# Minibinder design against putative 2'-deoxynucleoside 5'-phosphate N-hydrolase 1

The target is a bacterial putative 2'-deoxynucleoside 5'-phosphate N-hydrolase 1.

Target sequence: MNIYFSCSITGGRNDQQIYQKMVEFMVARGHEVLTAHLSKADILEDERVISPLEVYQRDVKWVDQCDVLIAEVSTPSHGVGYEIALALLQEKPVLCCYQSGHTVSKMILGNTHPTLSLYAYQDAQDVLGELDRYLRALEISA

Starting binder: SDEGLSPDQREFRAMMRSFAQEMKKYPRSRLKKNARSVLGALAYGAGDEDPELAEEFADWYLAGRDPDDWFDSS

Here is the predicted structure of the unmutated complex.
């Protein structure tokens, strides 16, 4: 599947490690991940060489091409919120993952959009297990 | 109008204006059922008062009004 992976670029080092594990897992399962660059330590330098308009146009194009959006929502981000909303607008499947014990906005936790799914995870192994389950279930329904 | 808005509210309102252009690509009858949940997701990363702005815009949109007029009046 074509997967749009959405995460905050301003998260801490531990957040970066879990994003990288999530992207690497999905790629290892044979998926095309449209935001794989967010899992690498050098992503912030690459973002600085493209304009905000170019970032917006790229993200709209990638959400349009995706079969599913996977979001890590533990750290609030306007960009992540915009990307989730775009995917829901297009009625695409969205899985929002967050670390158990984090305060996450009621705008996600209480959201009743029919294509939105939520998962509170304990650690990387937990969220990778949910990714496998969710993506396999989605492929069967397709 | 932007008058009286905080910097965060101005940023979120600009984001909503951009998102409203994407909403225009779909007939209102298609979005009617889920507009609140879609706009709610937009407010996820925003400040404490931005969910209320998203709800006000959703009310405006679902009343059949022109989205562009909301940004001029609020």
């Amino acid at each position: 599947m074509n997967i749009y992976f959405s995460c905050s670029i301003t998260g801490g080092r531990n957040d970066q490690q879990i994003y990288q594990k999530m992207v690497e897992f999905m790629v290892a399962r044979g998926h095309e991940v449209l935001t794989a660059h967010l899992s690498k330590a050098d992503i912030l330098e690459d973002e600085r060489v493209i304009s905000p308009l170019e970032v917006y146009q790229r993200d709209v194009k990638w959400v349009d091409q995706c079969d599913v959006l996977i979001a890590e929502v533990s750290t609030p981000s306007h960009g992540v919120g915009y990307e989730i909303a775009l995917a829901l607008l297009q009625e695409k499947p969205v899985l929002c993952c967050y670390q158990s014990g984090h305060t996450v906005s009621k705008m996600i936790l209480g959201n009743t959009h029919p294509t939105l799914s939520l998962y509170a995870y304990q650690d990387a192994q937990d969220v990778l297990g949910e990714l496998d389950r969710y993506l396999r279930a989605l492929e069967i329904s397709a | 109008s932007d008058e009286g808005l905080s910097p965060d509210q101005r940023e979120f309102r600009a984001m909503m204006r951009s998102f409203a252009q994407e909403m225009k690509k779909y007939p209102r009858s298609r979005l009617k059922k889920n507009a609140r949940s879609v706009l709610g997701a937009l407010a996820y990363g925003a400040g404490d008062e931005d969910p209320e702005l998203a709800e006000e815009f959703a009310d405006w949109y679902l009343a059949g009004r022109d989205p562009d007029d909301w940004f001029d009046s609020s």

All structures and binding changes here are computational predictions, not experimental observations.

## Round 1: Tyr26→Pro + Ser37→Leu + Leu42→Met

Per the model, these substitutions probably impair recognition severely. In the starting binder, Tyr26 rests on target Leu89, Ser37 meets Asn111 and His113, and Leu42 covers Tyr82 and Ala85. The variant cannot be placed reliably, so its contacts offer no explanation. The start remains the working design.

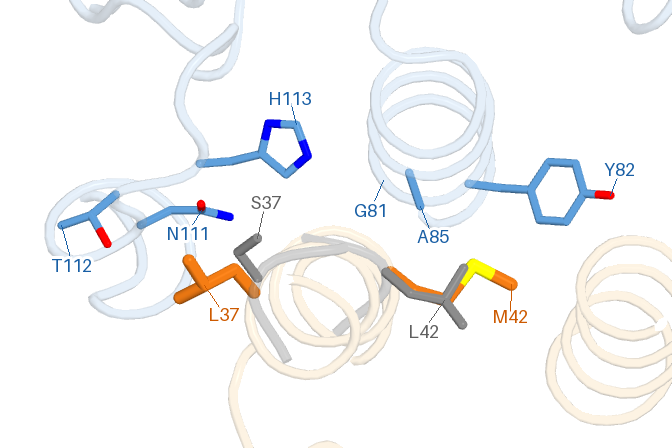
Ser37→Leu and Leu42→Met near target Tyr82, Ala85, Asn111 and His113, with old side chains gray, new ones orange and target residues blue. Only one of the repeated predictions is pictured each time, with dashes for its possible hydrogen bonds; only those that persist from model to model count as bonds in the text.

## Round 2: Ser18→Asp + Val38→Ile + Pro51→Ile

With these substitutions, the binder's predicted hold tightens. Ile38 keeps valine's contacts with target Ala85, Leu88 and Leu89 and also reaches His113, plausibly filling this largely hydrophobic patch better. Ile51 lies against target Met107, as proline did. Asp18 loses serine's hydrogen bond to target Tyr82, and binder Glu11 leaves His78. All three substitutions enter the working design.

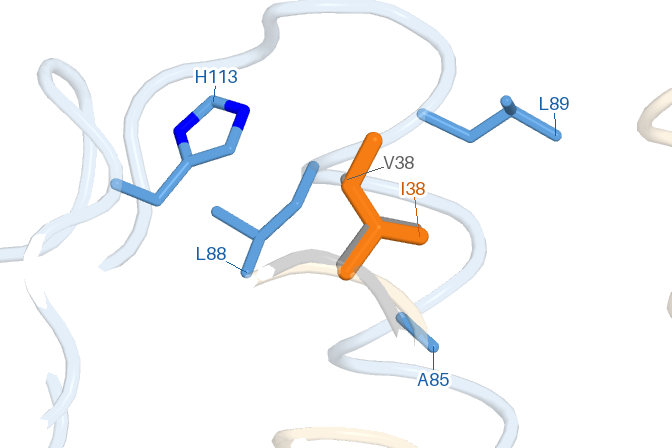
Val38→Ile beside target Ala85, Leu88, Leu89 and His113.

## Round 3: Asp8→Gly + Ala41→Ser + Tyr44→Leu

Compared with the working design, this set produces looser modelled binding. Leu44 keeps most of tyrosine's hydrophobic contacts but loses target Pro76 and the hydrogen bonds to the Val73 and Thr75 backbone, a likely cost. Ser41 adds contact with target Ile84 and a hydrogen bond to the Ala85 backbone. Gly8 gives up a marginal contact with target His78.

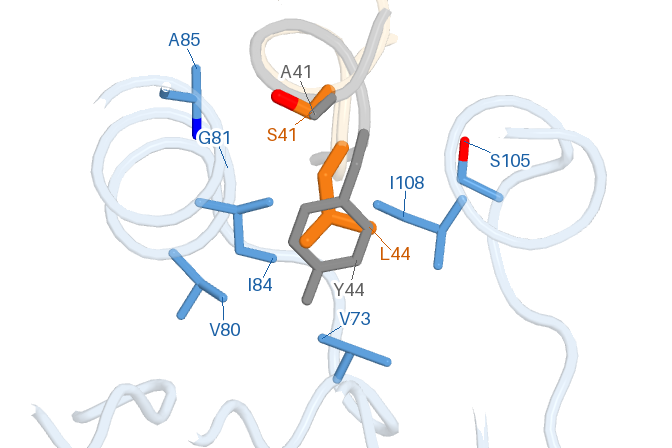
Tyr44→Leu and Ala41→Ser among target Val73, Val80, Ile84, Ala85 and Ile108.

## Round 4: Ser37→Tyr + Ala43→Gln + Ala46→Arg

This variant engages the target less strongly than the working design in the prediction. Tyr37 adds a hydrogen bond to target Thr112, Gln43 settles against Met107, and Arg46 hydrogen-bonds to His78. Binder Ile51 loses Met107, but otherwise the richer contacts leave the decline unexplained.

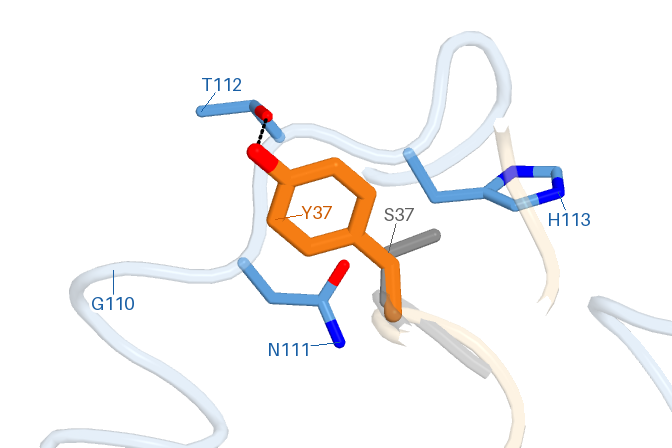
Ser37→Tyr beside target Asn111, Thr112 and His113.

## Round 5: Met15→Leu + Glu22→Gln + Gly40→Ala

Given these substitutions, the variant is expected to surpass the working design in binding. Ala40 brings a methyl group against target Met107, which glycine only grazed, and may also steady the third helix. Leu15 still covers target His78 and Tyr82. Gln22 sheds a charge while keeping the Tyr56 hydrogen bond and Leu86 contact. Binder Asp8 now hydrogen-bonds to His78. The three are carried forward together, their individual contributions unresolved.

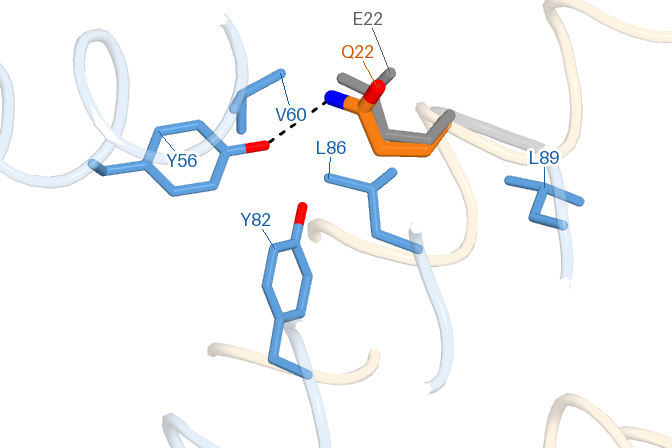
Glu22→Gln near target Tyr56, Tyr82 and Leu86.

## Round 6: Phe19→Val + Leu31→Tyr + Gly45→Tyr

The model suggests these substitutions greatly impair recognition. Phe19 spans target Tyr82, Ala85, Leu86 and Leu89, whereas valine reaches only Tyr82, probably leaving a hydrophobic gap. Tyr31 adds a hydrogen bond to the target's Leu89 backbone and Tyr45 lies along Pro76, Ser77 and His78, but binder Asp8 loses its His78 hydrogen bonds.

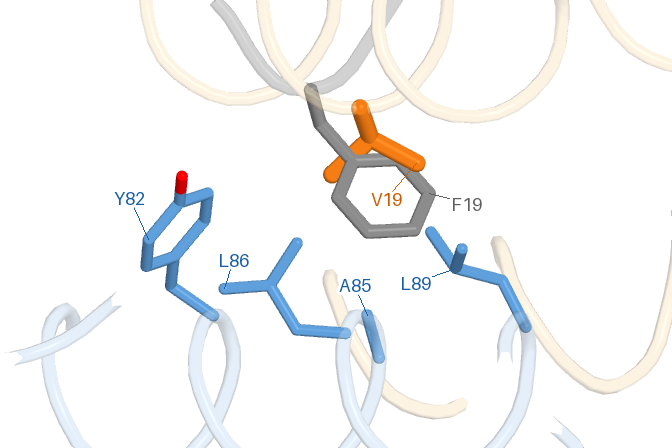
Phe19→Val facing target Tyr82, Ala85, Leu86 and Leu89.

## Round 7: Leu15→Gln + Asn34→Tyr + Ile38→Val

With this combination, the computed hold loosens. Returning to Val38 forfeits target His113, consistent with isoleucine helping in round 2. Gln15 hydrogen-bonds to the target's His78 backbone but puts a polar group where leucine covered aromatic rings. Tyr34 gains a hydrogen bond to target Glu91, while binder Asp8 and Phe12 lose contacts with His78.

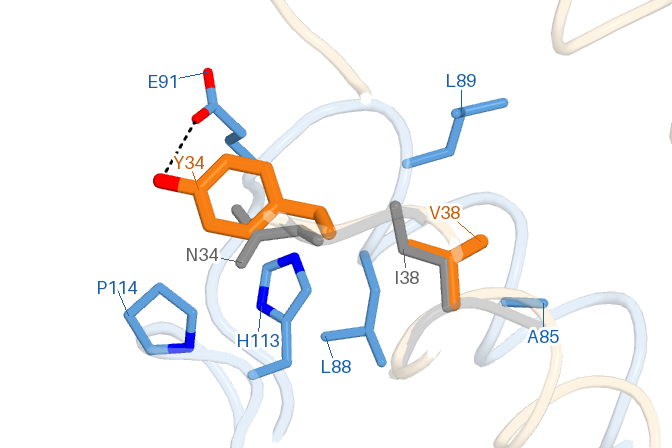
Ile38→Val and Asn34→Tyr near target Leu88, Glu91, His113 and Pro114.

## Round 8: Gln22→Met + Leu42→Val + Ala46→Val

These substitutions yield looser predicted binding than the working design. Met22 trades the hydrogen bond to target Tyr56 for contact with Val60. The shorter Val42 retains target Ala85 but no longer reaches Tyr82. Either loss could matter. Val46, like alanine, only brushes target His78.

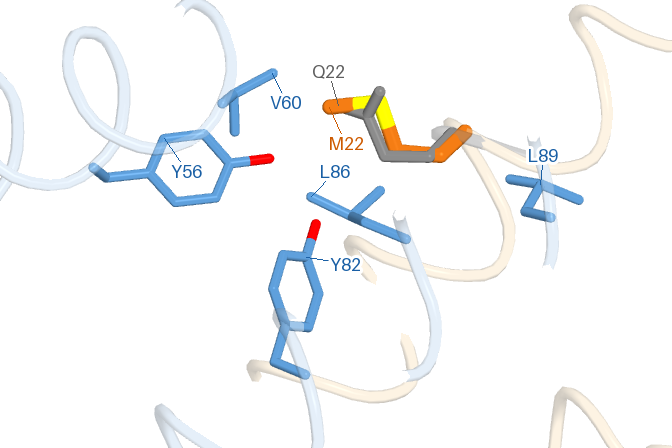
Gln22→Met near target Tyr56, Val60 and Leu86.

## Round 9: Asp8→Phe + Ala40→Met + Ala41→Tyr

In the model, this variant engages the target far less strongly than the working design. Tyr41 pushes in among target Ile84, Leu88, Ile108 and Leu116, while binder Tyr44 loses its hydrogen bonds to Thr75 and Ser105. The added bulk may unseat this neighbor. Phe8 cannot reproduce aspartate's hydrogen bonds to target His78, and Met40 simply retains Met107.

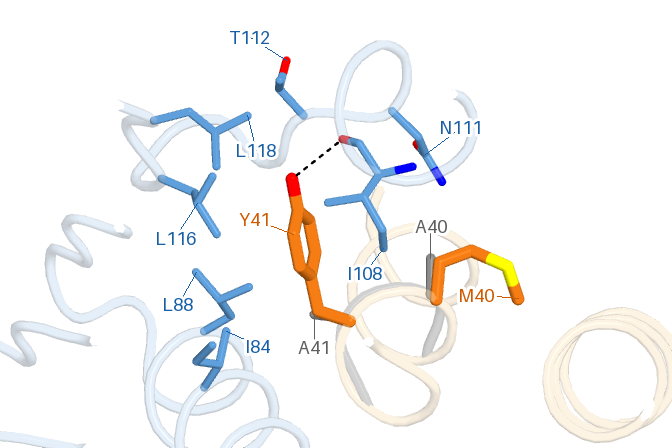
Ala41→Tyr and Ala40→Met near target Ile84, Leu88, Ile108 and Leu116.

## Round 10: Arg30→His + Ser37→Ala + Ala46→Val

This variant is expected to fall short of the working design in binding. His30 hydrogen-bonds to the target's Leu89 backbone but loses arginine's salt bridge to Glu91, plausibly because histidine is shorter and mostly neutral. Ala37 preserves serine's contacts. Val46 now leans on target His78, which loses its hydrogen bonds to binder Asp8.

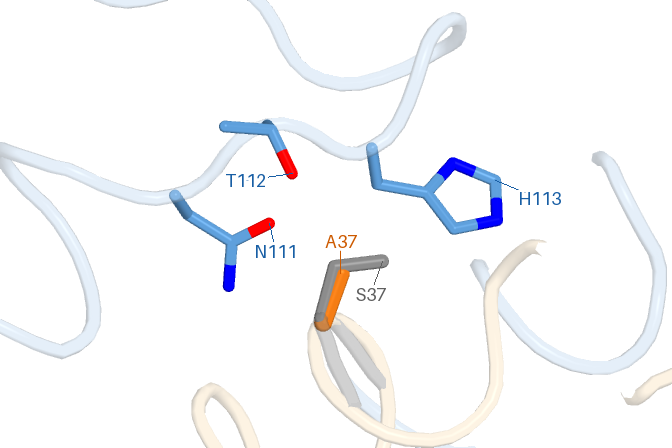
Ser37→Ala beside target Asn111, Thr112 and His113.

## Round 11: Gln22→Asp + Ser37→Arg + Tyr44→Glu

Per the model, this set probably damages recognition badly. Glu44 finds the target's Ser77 backbone but abandons Val73, Val80 and the Thr75 hydrogen bond; a charge likely suits this hydrophobic pocket poorly. Asp22 hydrogen-bonds to target Tyr82 instead of Tyr56, as binder Asp18 loses its own Tyr82 bond. Arg37 adds a hydrogen bond to target Thr112.

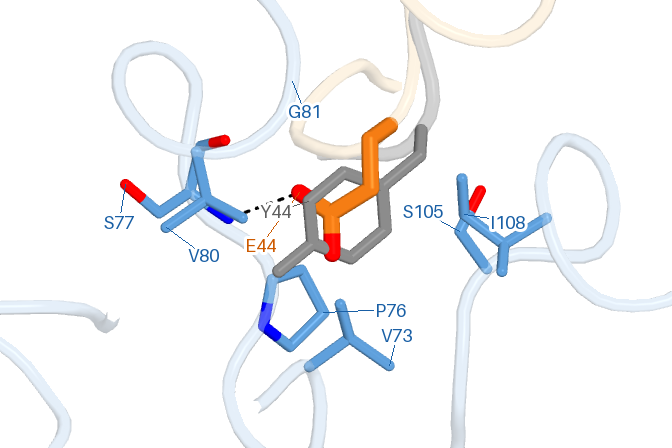
Tyr44→Glu among target Val73, Pro76, Ser77, Val80 and Ile108.

## Round 12: Leu15→Gln + Leu42→Ala + Tyr44→Phe

With these substitutions, the modelled grip weakens. Phe44 keeps the ring's packing but loses the hydrogen bonds to target Thr75 and Ser105, suggesting that tyrosine's hydroxyl helps seat the loop. Ala42 is too short to cover target Tyr82 and Ala85, and Gln15 again hydrogen-bonds to the His78 backbone.

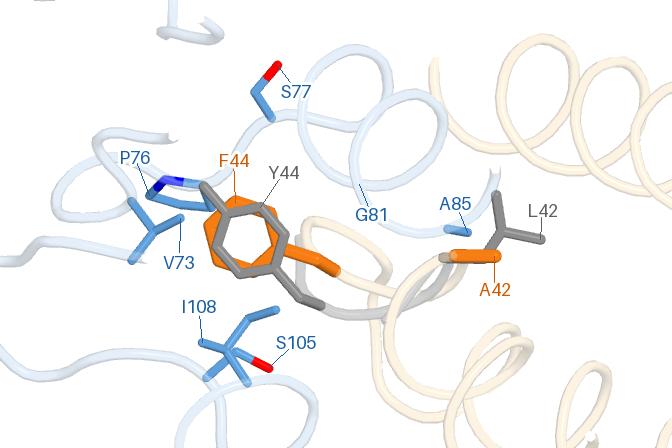
Tyr44→Phe and Leu42→Ala near target Val73, Pro76, Gly81, Ala85 and Ser105.

## Round 13: Gln22→Phe + Tyr26→Phe + Ala41→Ile

Against the working design, this combination produces much looser computed binding. Ile41 presses on target Gly81, Ile84, Ala85, Ile108 and Asn111, all lightly touched by alanine, which may mean crowding. Phe22 exchanges the hydrogen bond to target Tyr56 for Val60 contact, and Phe26 retains Leu89. Binder Asp8 comes away from His78.

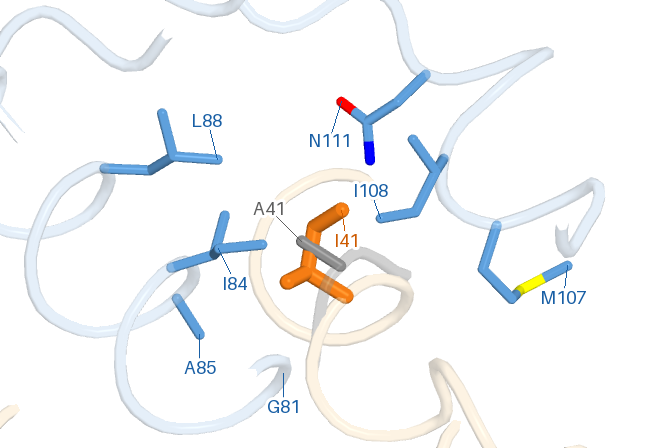
Ala41→Ile among target Gly81, Ile84, Ala85, Ile108 and Asn111.

## Round 14: Met23→Arg + Tyr26→Arg + Ala40→Ile

This variant is predicted to engage the target far less strongly than the working design. Arg26 leaves target Leu89 for Gln90 and a salt bridge with Asp64, while Arg23 brings a charge to Leu89. Poorer hydrophobic cover of that leucine may outweigh the new ion pair. Ile40 keeps target Met107.

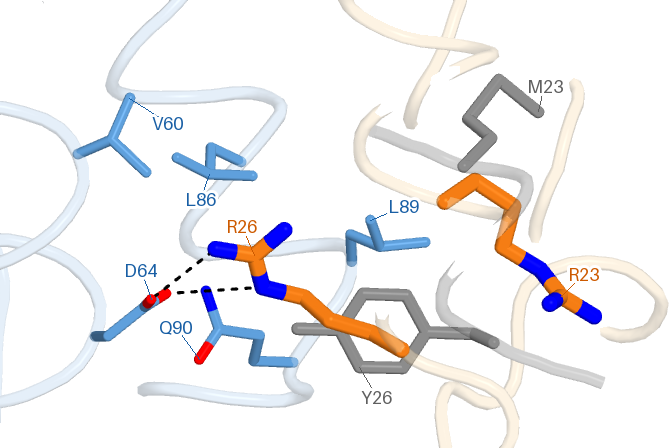
Tyr26→Arg and Met23→Arg near target Asp64, Leu89 and Gln90, with the old binder laid onto the new pose.

## Round 15: Asp8→Ile + Leu42→Ile + Ile51→Glu

Given these substitutions, binding is expected to fall well short of the working design's. Ile8 loses aspartate's hydrogen bonds to target His78. Ile42, branched near the backbone like valine, misses target Tyr82. Glu51 still touches target Met107, though a carboxylate is probably a poor partner for methionine.

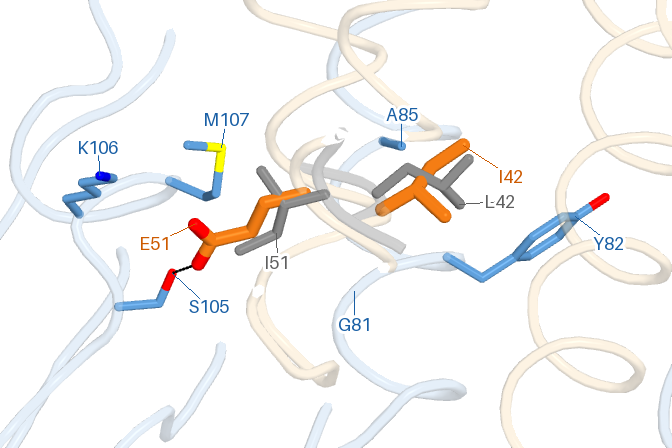
Leu42→Ile and Ile51→Glu near target Tyr82, Ala85 and Met107.

## Round 16: Leu15→Met + Gln22→Arg + Met23→Glu

The model indicates that these substitutions probably cause a large loss of recognition. Glu23 places a charge against target Leu89, echoing round 14 with the opposite sign. Arg22 hydrogen-bonds to target Tyr56 and Tyr82 but leaves Leu86 for Val60, so retaining the Tyr56 bond is apparently not enough. Met15 keeps leucine's contacts.

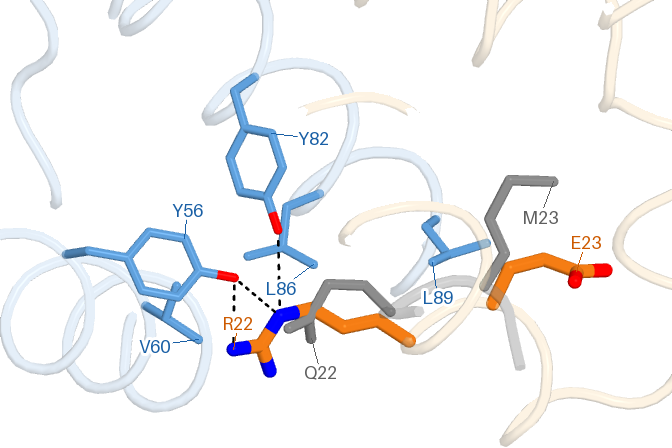
Gln22→Arg and Met23→Glu near target Tyr56, Val60, Tyr82, Leu86 and Leu89.

## Round 17: Asn34→Trp + Ile38→Lys + Ala41→Ser

With this set, the predicted hold loosens sharply. Lys38 loses target Ala85 and sets a charge beside Leu88 and Leu89, the likeliest cost. Trp34 adds contact with target Thr112, and Ser41 rests on Ile84 and Ala85. Binder Tyr44 loses its hydrogen bond to Ser105.

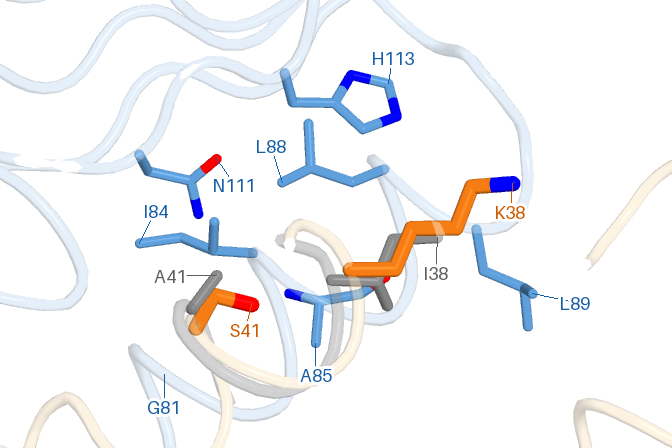
Ala41→Ser and Ile38→Lys near target Ile84, Ala85, Leu88 and Leu89.

## The final design

The best design is that of round 5, carrying Met15→Leu + Ser18→Asp + Glu22→Gln + Val38→Ile + Gly40→Ala + Pro51→Ile. It is predicted to bind far better than the start, with a confidently modelled interface.

Final binder: SDEGLSPDQREFRALMRDFAQQMKKYPRSRLKKNARSILAALAYGAGDEDIELAEEFADWYLAGRDPDDWFDSS

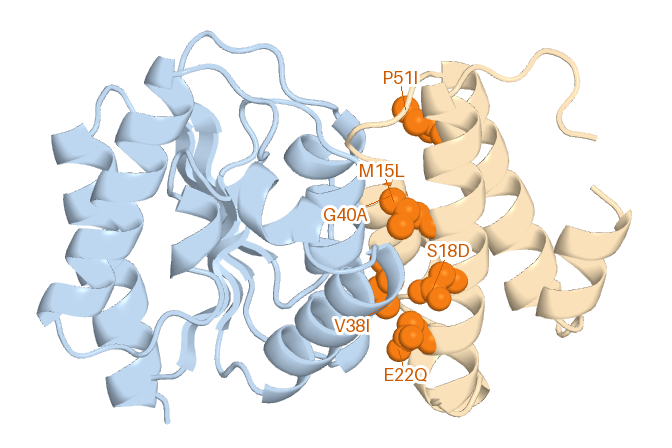
The final complex, with the target pale blue, the binder pale orange and side chains that differ from the start as orange spheres.

## What the target wants

Every round changes several residues, so preferences at single positions are inferences. The predictions favor hydrophobic cover of the target helix running from Tyr82 to Leu89: a large aromatic at binder position 19, leucine at 15 and 42, isoleucine at 38, and Met23, Tyr26 and Leu31 around Leu89. Binder position 44 appears to need tyrosine, with its ring against target Val73, Pro76, Val80 and Ile108 and a hydrogen bond to the Thr75 backbone. Ala40 and Ile51 give target Met107 nonpolar partners.

The favored polar contacts pair binder Asp8 with target His78, Asp18 with Tyr56 and Tyr82, Gln22 with Tyr56, Arg30 with Glu91, and the Ser37 backbone with Asn111.

The predictions argue against charges at binder positions 23, 38, 44 and 51, shrinking 19 or 42, and replacing Ala41, especially with something bulky. Extra contacts alone are a poor guide, since many variants gain them and still lose predicted affinity.